A tryptophan on a β-strand of the target, the LD-carboxypeptidase of Pseudoalteromonas, lay against side chains from several strands of a 64-residue minibinder. Every structure and outcome described here came from computational prediction, and none was measured.

Target sequence: MANILYPAPLKVGSKIAICSLSSGLKEKYHGRLDIVINGLKQRGYNVVEGEFLRQNKPREQLNAKAHAKQLMGFLLDDEIDAIMPPMGGELAMEILPLLDFNAIKEAKPKWLVGFSDVSTIACALTAKCQWATLHSANLMQLHPDEKNPYSLQIFETLTYEAGSKFEQGPSSLYQKNKPNYAQNPNEILSPSEPTNWQCLNYTDKRTIEMS

Starting binder sequence: LRLRIALNEQYPGEVTATVQAEDPDVILLAINVTPNDDDTLTLIVTYFDKDGELREETFYFRRQ

Co-folded model of the target and the binder:
Amino acid sequence: MANILYPAPLKVGSKIAICSLSSGLKEKYHGRLDIVINGLKQRGYNVVEGEFLRQNKPREQLNAKAHAKQLMGFLLDDEIDAIMPPMGGELAMEILPLLDFNAIKEAKPKWLVGFSDVSTIACALTAKCQWATLHSANLMQLHPDEKNPYSLQIFETLTYEAGSKFEQGPSSLYQKNKPNYAQNPNEILSPSEPTNWQCLNYTDKRTIEMS
Amino acid sequence: LRLRIALNEQYPGEVTATVQAEDPDVILLAINVTPNDDDTLTLIVTYFDKDGELREETFYFRRQ
């Protein structure tokens, strides 16, 4: 049975690396990015920005080797406590074979937080290095005044002691319109419409048994 | 294998999934959520089963 290694709970003074695993954010989103990074600082965290975070490039111009090198640098740096890509991307499958998991296994475990493309790397960290990771809403949703409990659950999880159990139920409300962080960098989600999803190829909505 | 799946939709096109295997010997490798334009979404879970075999399962959801 593999023993899962939980990264240290984040606390005041913990260092968070904000890096893109794909193209960086377009300039029009940099205002929102500054706001959410300030939110992390207001919580007492130190923030390090990755080199590519603000360099938006077309997919064909992205350098997977450079992104893998940057990510390896954060993964191996014992001063880093968490890595939070601000959004998903397209390079995870190209970065994954370039990571040295034998070296990562020897480093202090870190939270890798994200979803979509980020989750591919996060799951590999669990499979190859036994690190716990966090699949959650992206950083761009985390305005310092955010009140949505599903968005804020990320901070509850990152501060829990090792071995704590945590369960998130499905959301019951959503915002019908996509937020426009370019036009409204201070937008906070206001979920007001019912949302519920039914699994079509199984009968149990919350527990799926496969044999 | 039993998986607990919770979908969290904050706005159209922003859906995440929390997936937990009840068997501690199952190792989740990838969780991919693809919202579709027709009020459905596709969830693909890649994992090692309890016997160490690589598995991929696809779940289809419809918004009610």

That tryptophan, W197, was met by binder residues L7, E9, L41, F61 and R63. The binder's first and fifth strands also formed backbone hydrogen bonds with the target. Each trial made one or two replacements in the template, meaning the best design up to that point, and was compared with it.

Trial 1 combined L7T and R63Y, and the design ranked far lower. In the template, L7 on the first strand and R63 on the fifth both rested against the target's W197, and the L7 backbone was paired with target S171. The variant could not be placed reliably, so its contacts were unknown and neither replacement could be singled out.

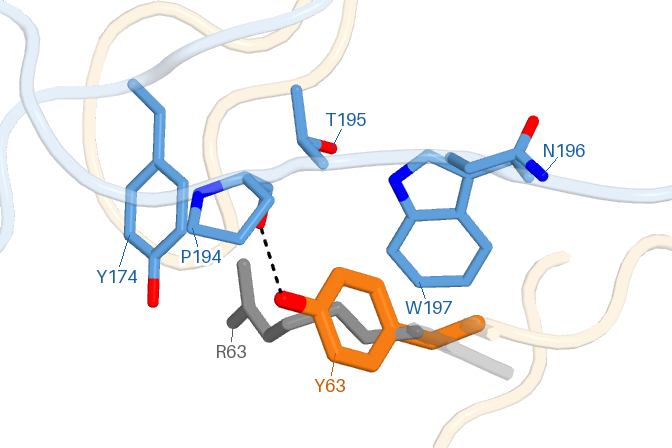
R63Y near target Y174 and W197, with the old side chain in gray, the new one in orange and target residues in blue. Each close-up shows one of several predicted models, with close polar atoms joined by dashes; some don't hold up in repeat predictions, and the text doesn't count them.

Trial 2 made R63V alone and was predicted to bind far more weakly. Again no dependable complex emerged. Arginine can lay its long side chain across an aromatic ring, and the short, branched valine may have been unable to cover the target's W197 in that way. The starting design remained the template.

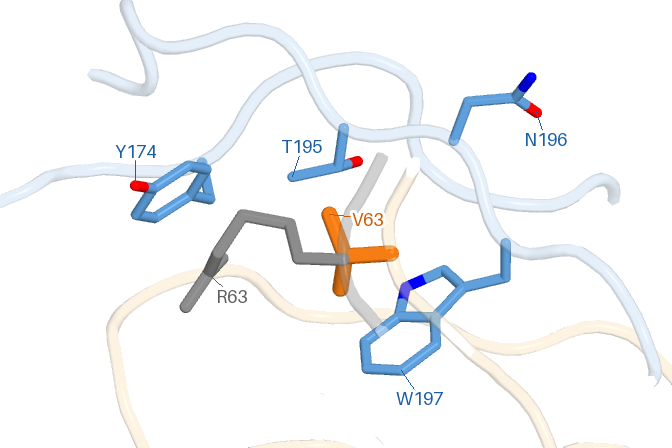
R63V beside target Y174, T195, N196 and W197.

With Y11R and N32Q in trial 3, the modelled interaction got stronger. Y11, at the end of the binder's first strand, had leaned on target Q175, K178, P179 and L189. Arginine kept most of that packing while adding hydrogen bonds to target Q175 and Y181 and a salt bridge to E187. On the third strand, N32 had only grazed target T120, whereas Q32 lay against S119. The new polar contacts of R11 offered a plausible explanation, although the replacements were not tested separately. Both entered the template.

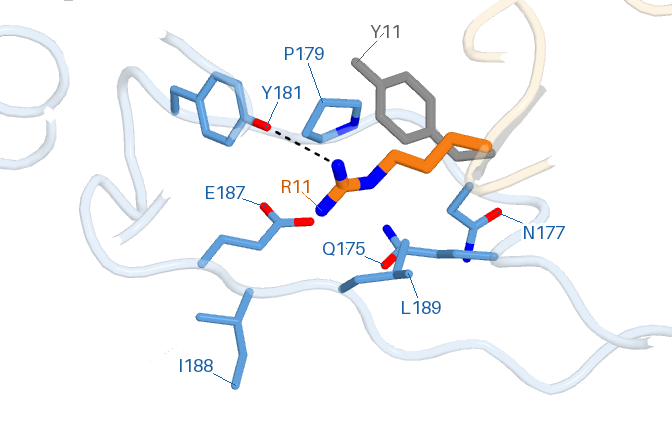
Y11R among target Q175, P179, Y181, E187 and L189.

Trial 4, L7I, ranked lower. Isoleucine preserved the backbone bond to target S171 and the contact with W197, but lost the contact that leucine made with target M210. A salt bridge between binder D38 and target K178 also disappeared. Since the two side chains are similarly hydrophobic, shape probably mattered: isoleucine branches closer to the backbone.

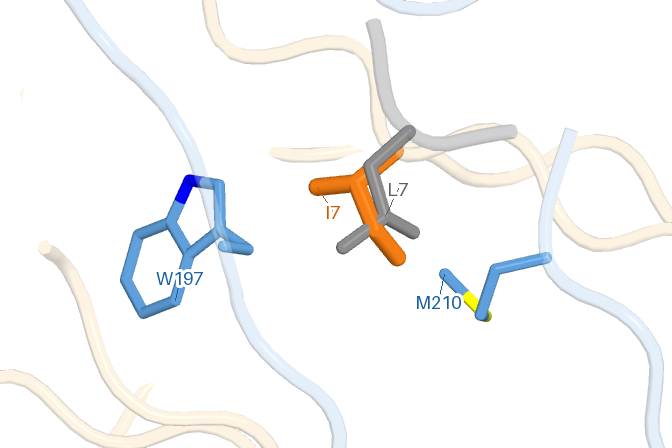
L7I with target W197 and M210.

Trial 5 introduced L1M and E14K, and predicted binding became far weaker. Binder L1 had hardly reached target R206, while E14 on the second strand had packed against target Q141 and hydrogen-bonded to it. That made the charge reversal the likelier cause, but the variant gave no trustworthy structure in which to check this.

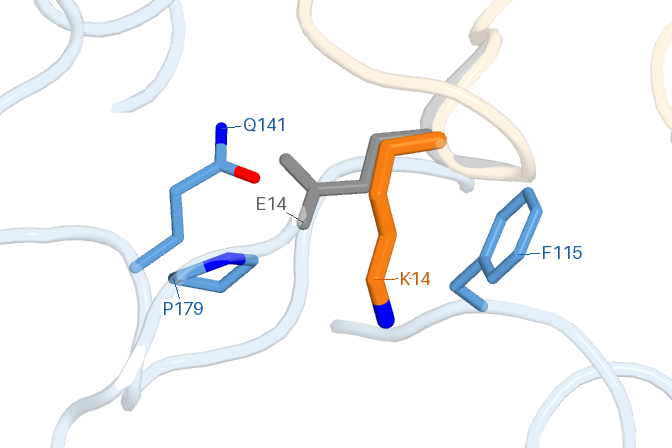
E14K near target F115, Q141 and P179.

N8T and Q64N, in trial 6, put the design far lower in rank. Binder N8 had sat against target Y150, and the terminal Q64 against target N196 and Q198, with a backbone bond to N196. Both replacements kept a neutral polar side chain, yet the binder's position became uncertain. The old contacts did not explain so large an effect.

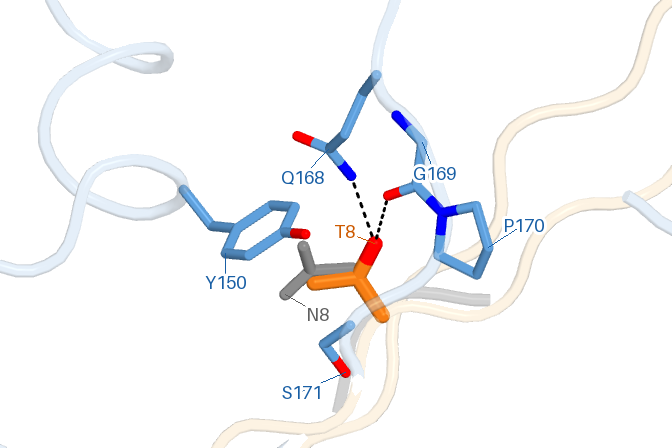
N8T alongside target Y150, Q168, G169, P170 and S171.

Trial 7 paired N8Q with R11K, and the modelled interaction got far weaker. No reliable arrangement of the chains was found. Lysine retains the positive charge but lacks the flat, branched group with which arginine could engage target Q175, Y181 and E187 together. The longer glutamine beside target Y150 could also have been responsible.

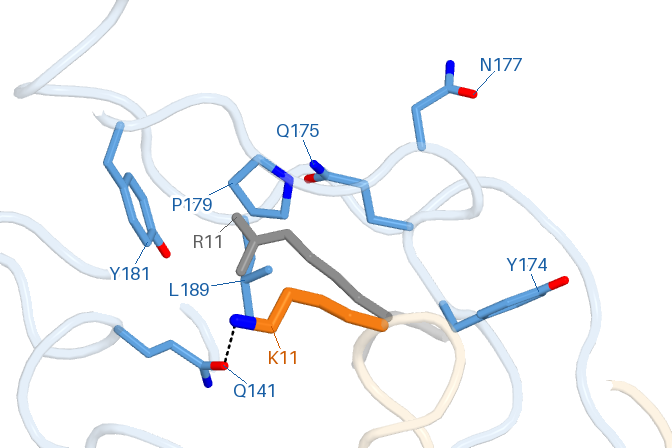
R11K with target Q175, P179, Y181 and L189.

In trial 8, the design carrying L3Q and R11Q was predicted to bind far more weakly. It too lacked a well-defined bound structure. Binder L3 had only skimmed target R206 and T207, whereas R11 had been closely engaged, and neutral glutamine could not reproduce its salt bridge to target E187. Suspicion therefore fell on position 11, without clearing position 3.

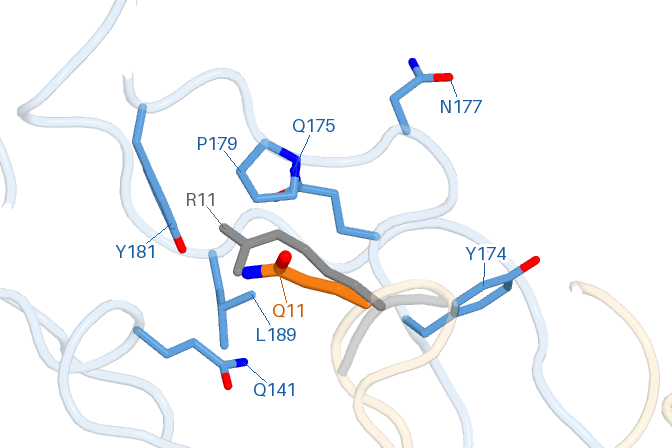
R11Q facing target Q175, P179, Y181 and L189.

Trial 9 made I31P, which ranked higher. In this binder loop, isoleucine had made only marginal contact with target S119, C123 and H135. Proline settled against H135, and its backbone formed a hydrogen bond to S119. Nearby, binder I27 gained contact with target I4, and binder L29 with target C123, although binder A30 lost its own contact with C123. Proline restricts the backbone and may have held the loop in a shape suited to this partly helical surface. I31P was carried forward.

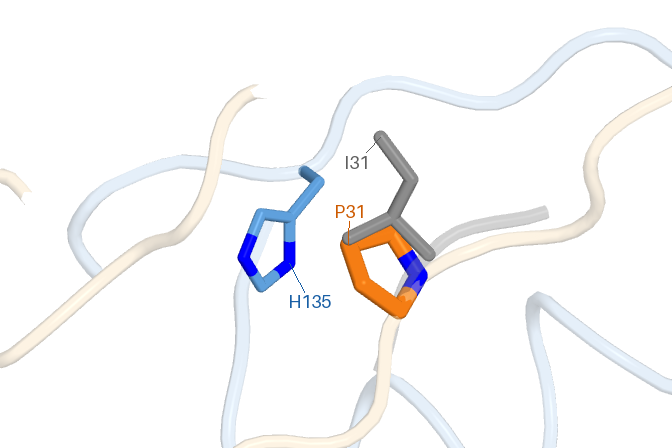
I31P next to target H135.

After E9M in trial 10, the modelled interaction was weaker. Methionine still lay against target Y174 and W197 and kept the backbone bond to S171. It gave up glutamate's hydrogen bonds to target T195 and W197, along with the packing on T195. Despite its aromatic walls, this spot seemed to favor a good hydrogen-bond acceptor over a nonpolar chain.

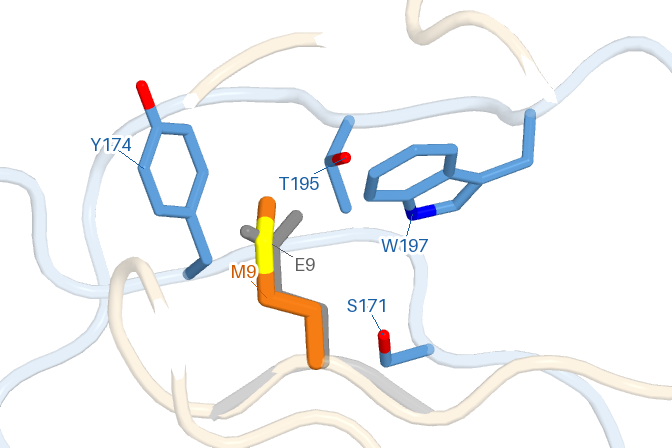
E9M among target S171, Y174, T195 and W197.

Trial 11, Q10D, was predicted to bind more weakly. Glutamine had hydrogen-bonded to target Q141 and S151 and touched Y150. Aspartate lost these contacts and bonded to target N148 instead, while retaining the backbone pairing with Q175 and the packing on L189. Its shorter reach or added charge presumably made this a poor exchange.

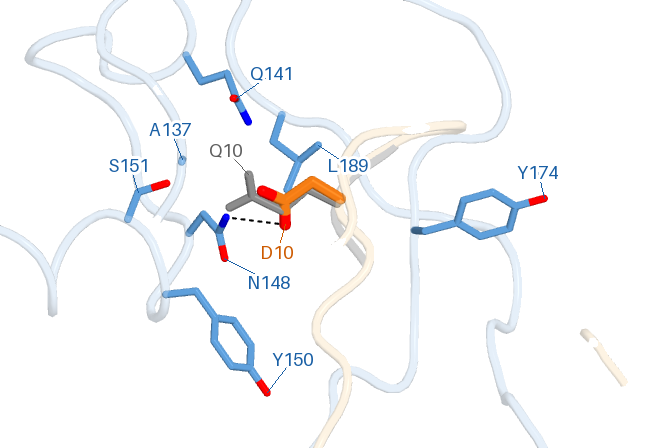
Q10D surrounded by target Q141, N148, Y150, S151 and L189.

Trial 12 brought together N8H and P12N and ranked lower. Histidine kept the contact with target Y150 and added one with Q168. In the loop after the binder's first strand, asparagine traded proline's packing on target Y174 and K176 for a backbone bond to Q175. The lost packing may have outweighed the gains, though the two replacements could not be disentangled.

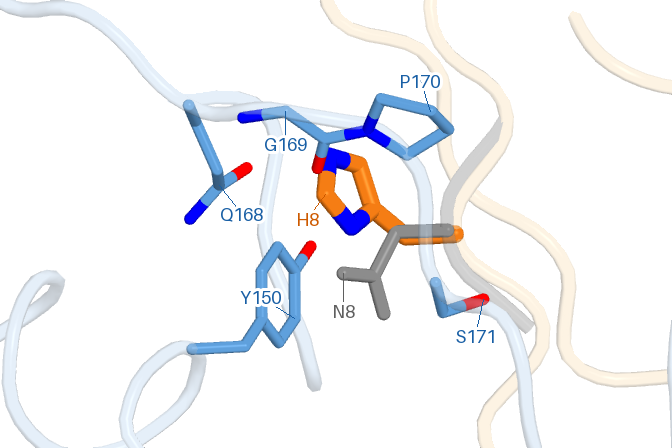
N8H near target Y150 and Q168.

L3V and V15T in trial 13 left predicted binding about the same. Binder L3 had formed backbone bonds with target T207 and E209, while valine merely brushed T207 and I208. Binder position 15 stayed at the fringe of target F115 with either side chain. These margins appeared tolerant, although a new hydrogen bond from binder T18 to target Q168 may have offset a loss. The template was unchanged.

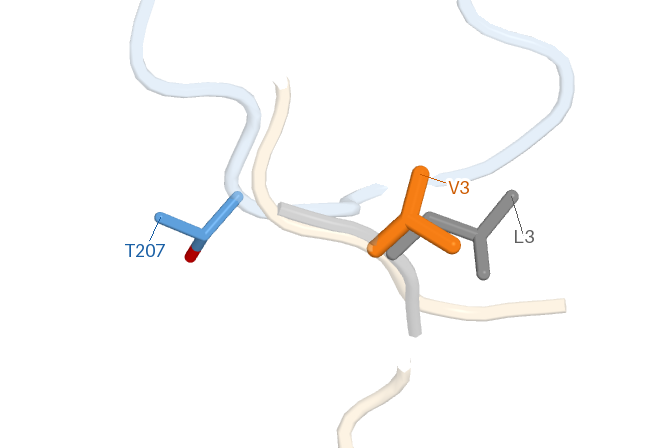
L3V beside target T207.

Trial 14 made P12D, and the modelled interaction became far weaker. Aspartate still touched target Y174 and K176 and even added a backbone bond to Q175, so the local contacts did not account for the result. Binder E14, however, lost both its hydrogen bond and its packing with target Q141. Proline may have set the turn that positioned the second strand, an inference also consistent with the trial containing P12N.

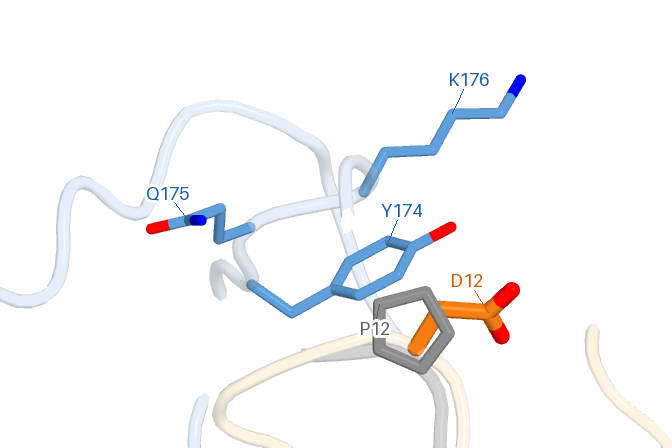
P12D against target Y174, Q175 and K176.

R11D, in trial 15, ranked far lower. Of arginine's contacts, only the one with target P179 survived. The salt bridge to target E187, the hydrogen bond to Y181 and the packing on Q175 and L189 all vanished, and binder Q10 lost its bond to target Q141. Aspartate was probably too short, and its charge unsuited to a site near E187. This single replacement showed that position 11 mattered in its own right.

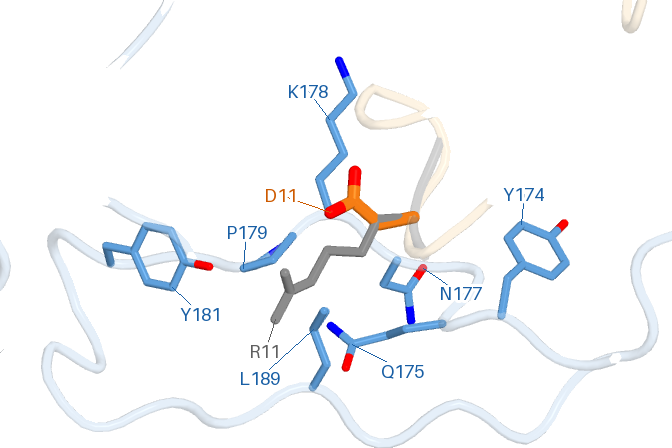
R11D near target Q175, P179, Y181 and L189.

Trial 16 combined A30P and T34I, and the design was predicted to bind more tightly. Alanine had touched target A122, and proline extended that contact along the helix to C123 and T126. Position 34, on the binder's third strand, had no persistent target contact before or after. Elsewhere, binder N8 gained a hydrogen bond to the backbone of target G169, and binder R11 one to target Q175. A stiffer, better-packed loop was a reasonable explanation, but isoleucine might also have helped by stabilizing its strand. Both replacements were kept.

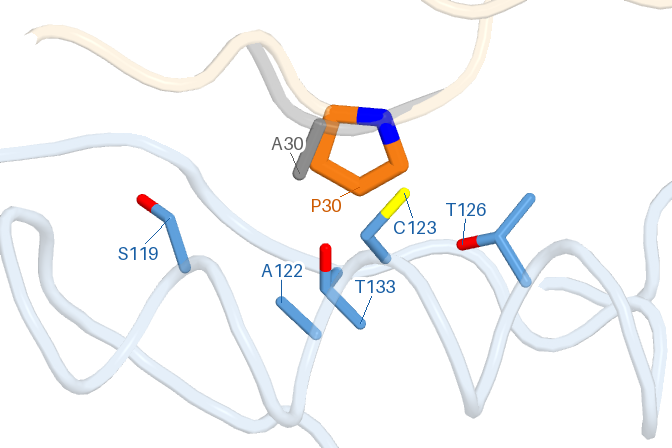
A30P alongside target A122, C123 and T126.

The design from trial 16 was the best overall and ranked far higher than the start. It carried Y11R, A30P, I31P, N32Q and T34I.

Final binder sequence: LRLRIALNEQRPGEVTATVQAEDPDVILLPPQVIPNDDDTLTLIVTYFDKDGELREETFYFRRQ

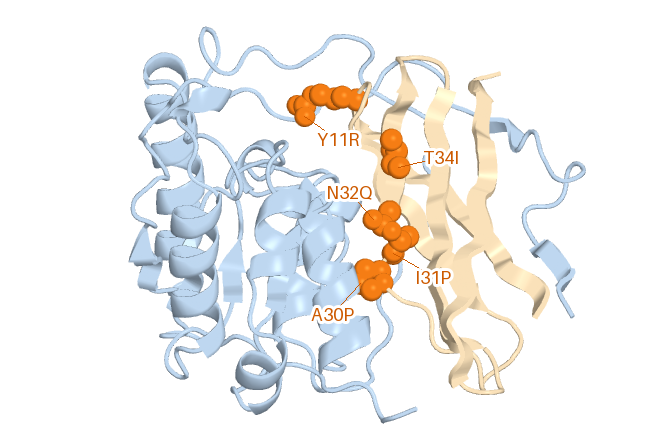
The whole final complex, with the target in pale blue, the binder in pale orange and side chains that differ from the start as orange spheres.

The predictions favored a binder whose first and fifth strands paired with the target backbone and enclosed target W197. Around that ring, the preferred binder residues were leucine at 7, a hydrogen-bonding glutamate at 9 and a long arginine at 63, supported by the untested L41 and F61. Along the target loop from Y174 to L189, they favored glutamine at binder position 10, arginine at 11 to reach target Y181 and E187, and proline at 12, with glutamate retained at 14 for target Q141. Against the target surface around S119, C123 and H135, they favored proline at binder position 31 and probably at 30.

The replacements to avoid, on these predictions, were aspartate at binder positions 10 to 12, β-branched side chains at 7 or 63, and methionine in place of the polar E9. Every variant that altered binder N8 also ranked lower, though always alongside another replacement. Positions 3 and 15 tolerated conservative changes without any predicted benefit.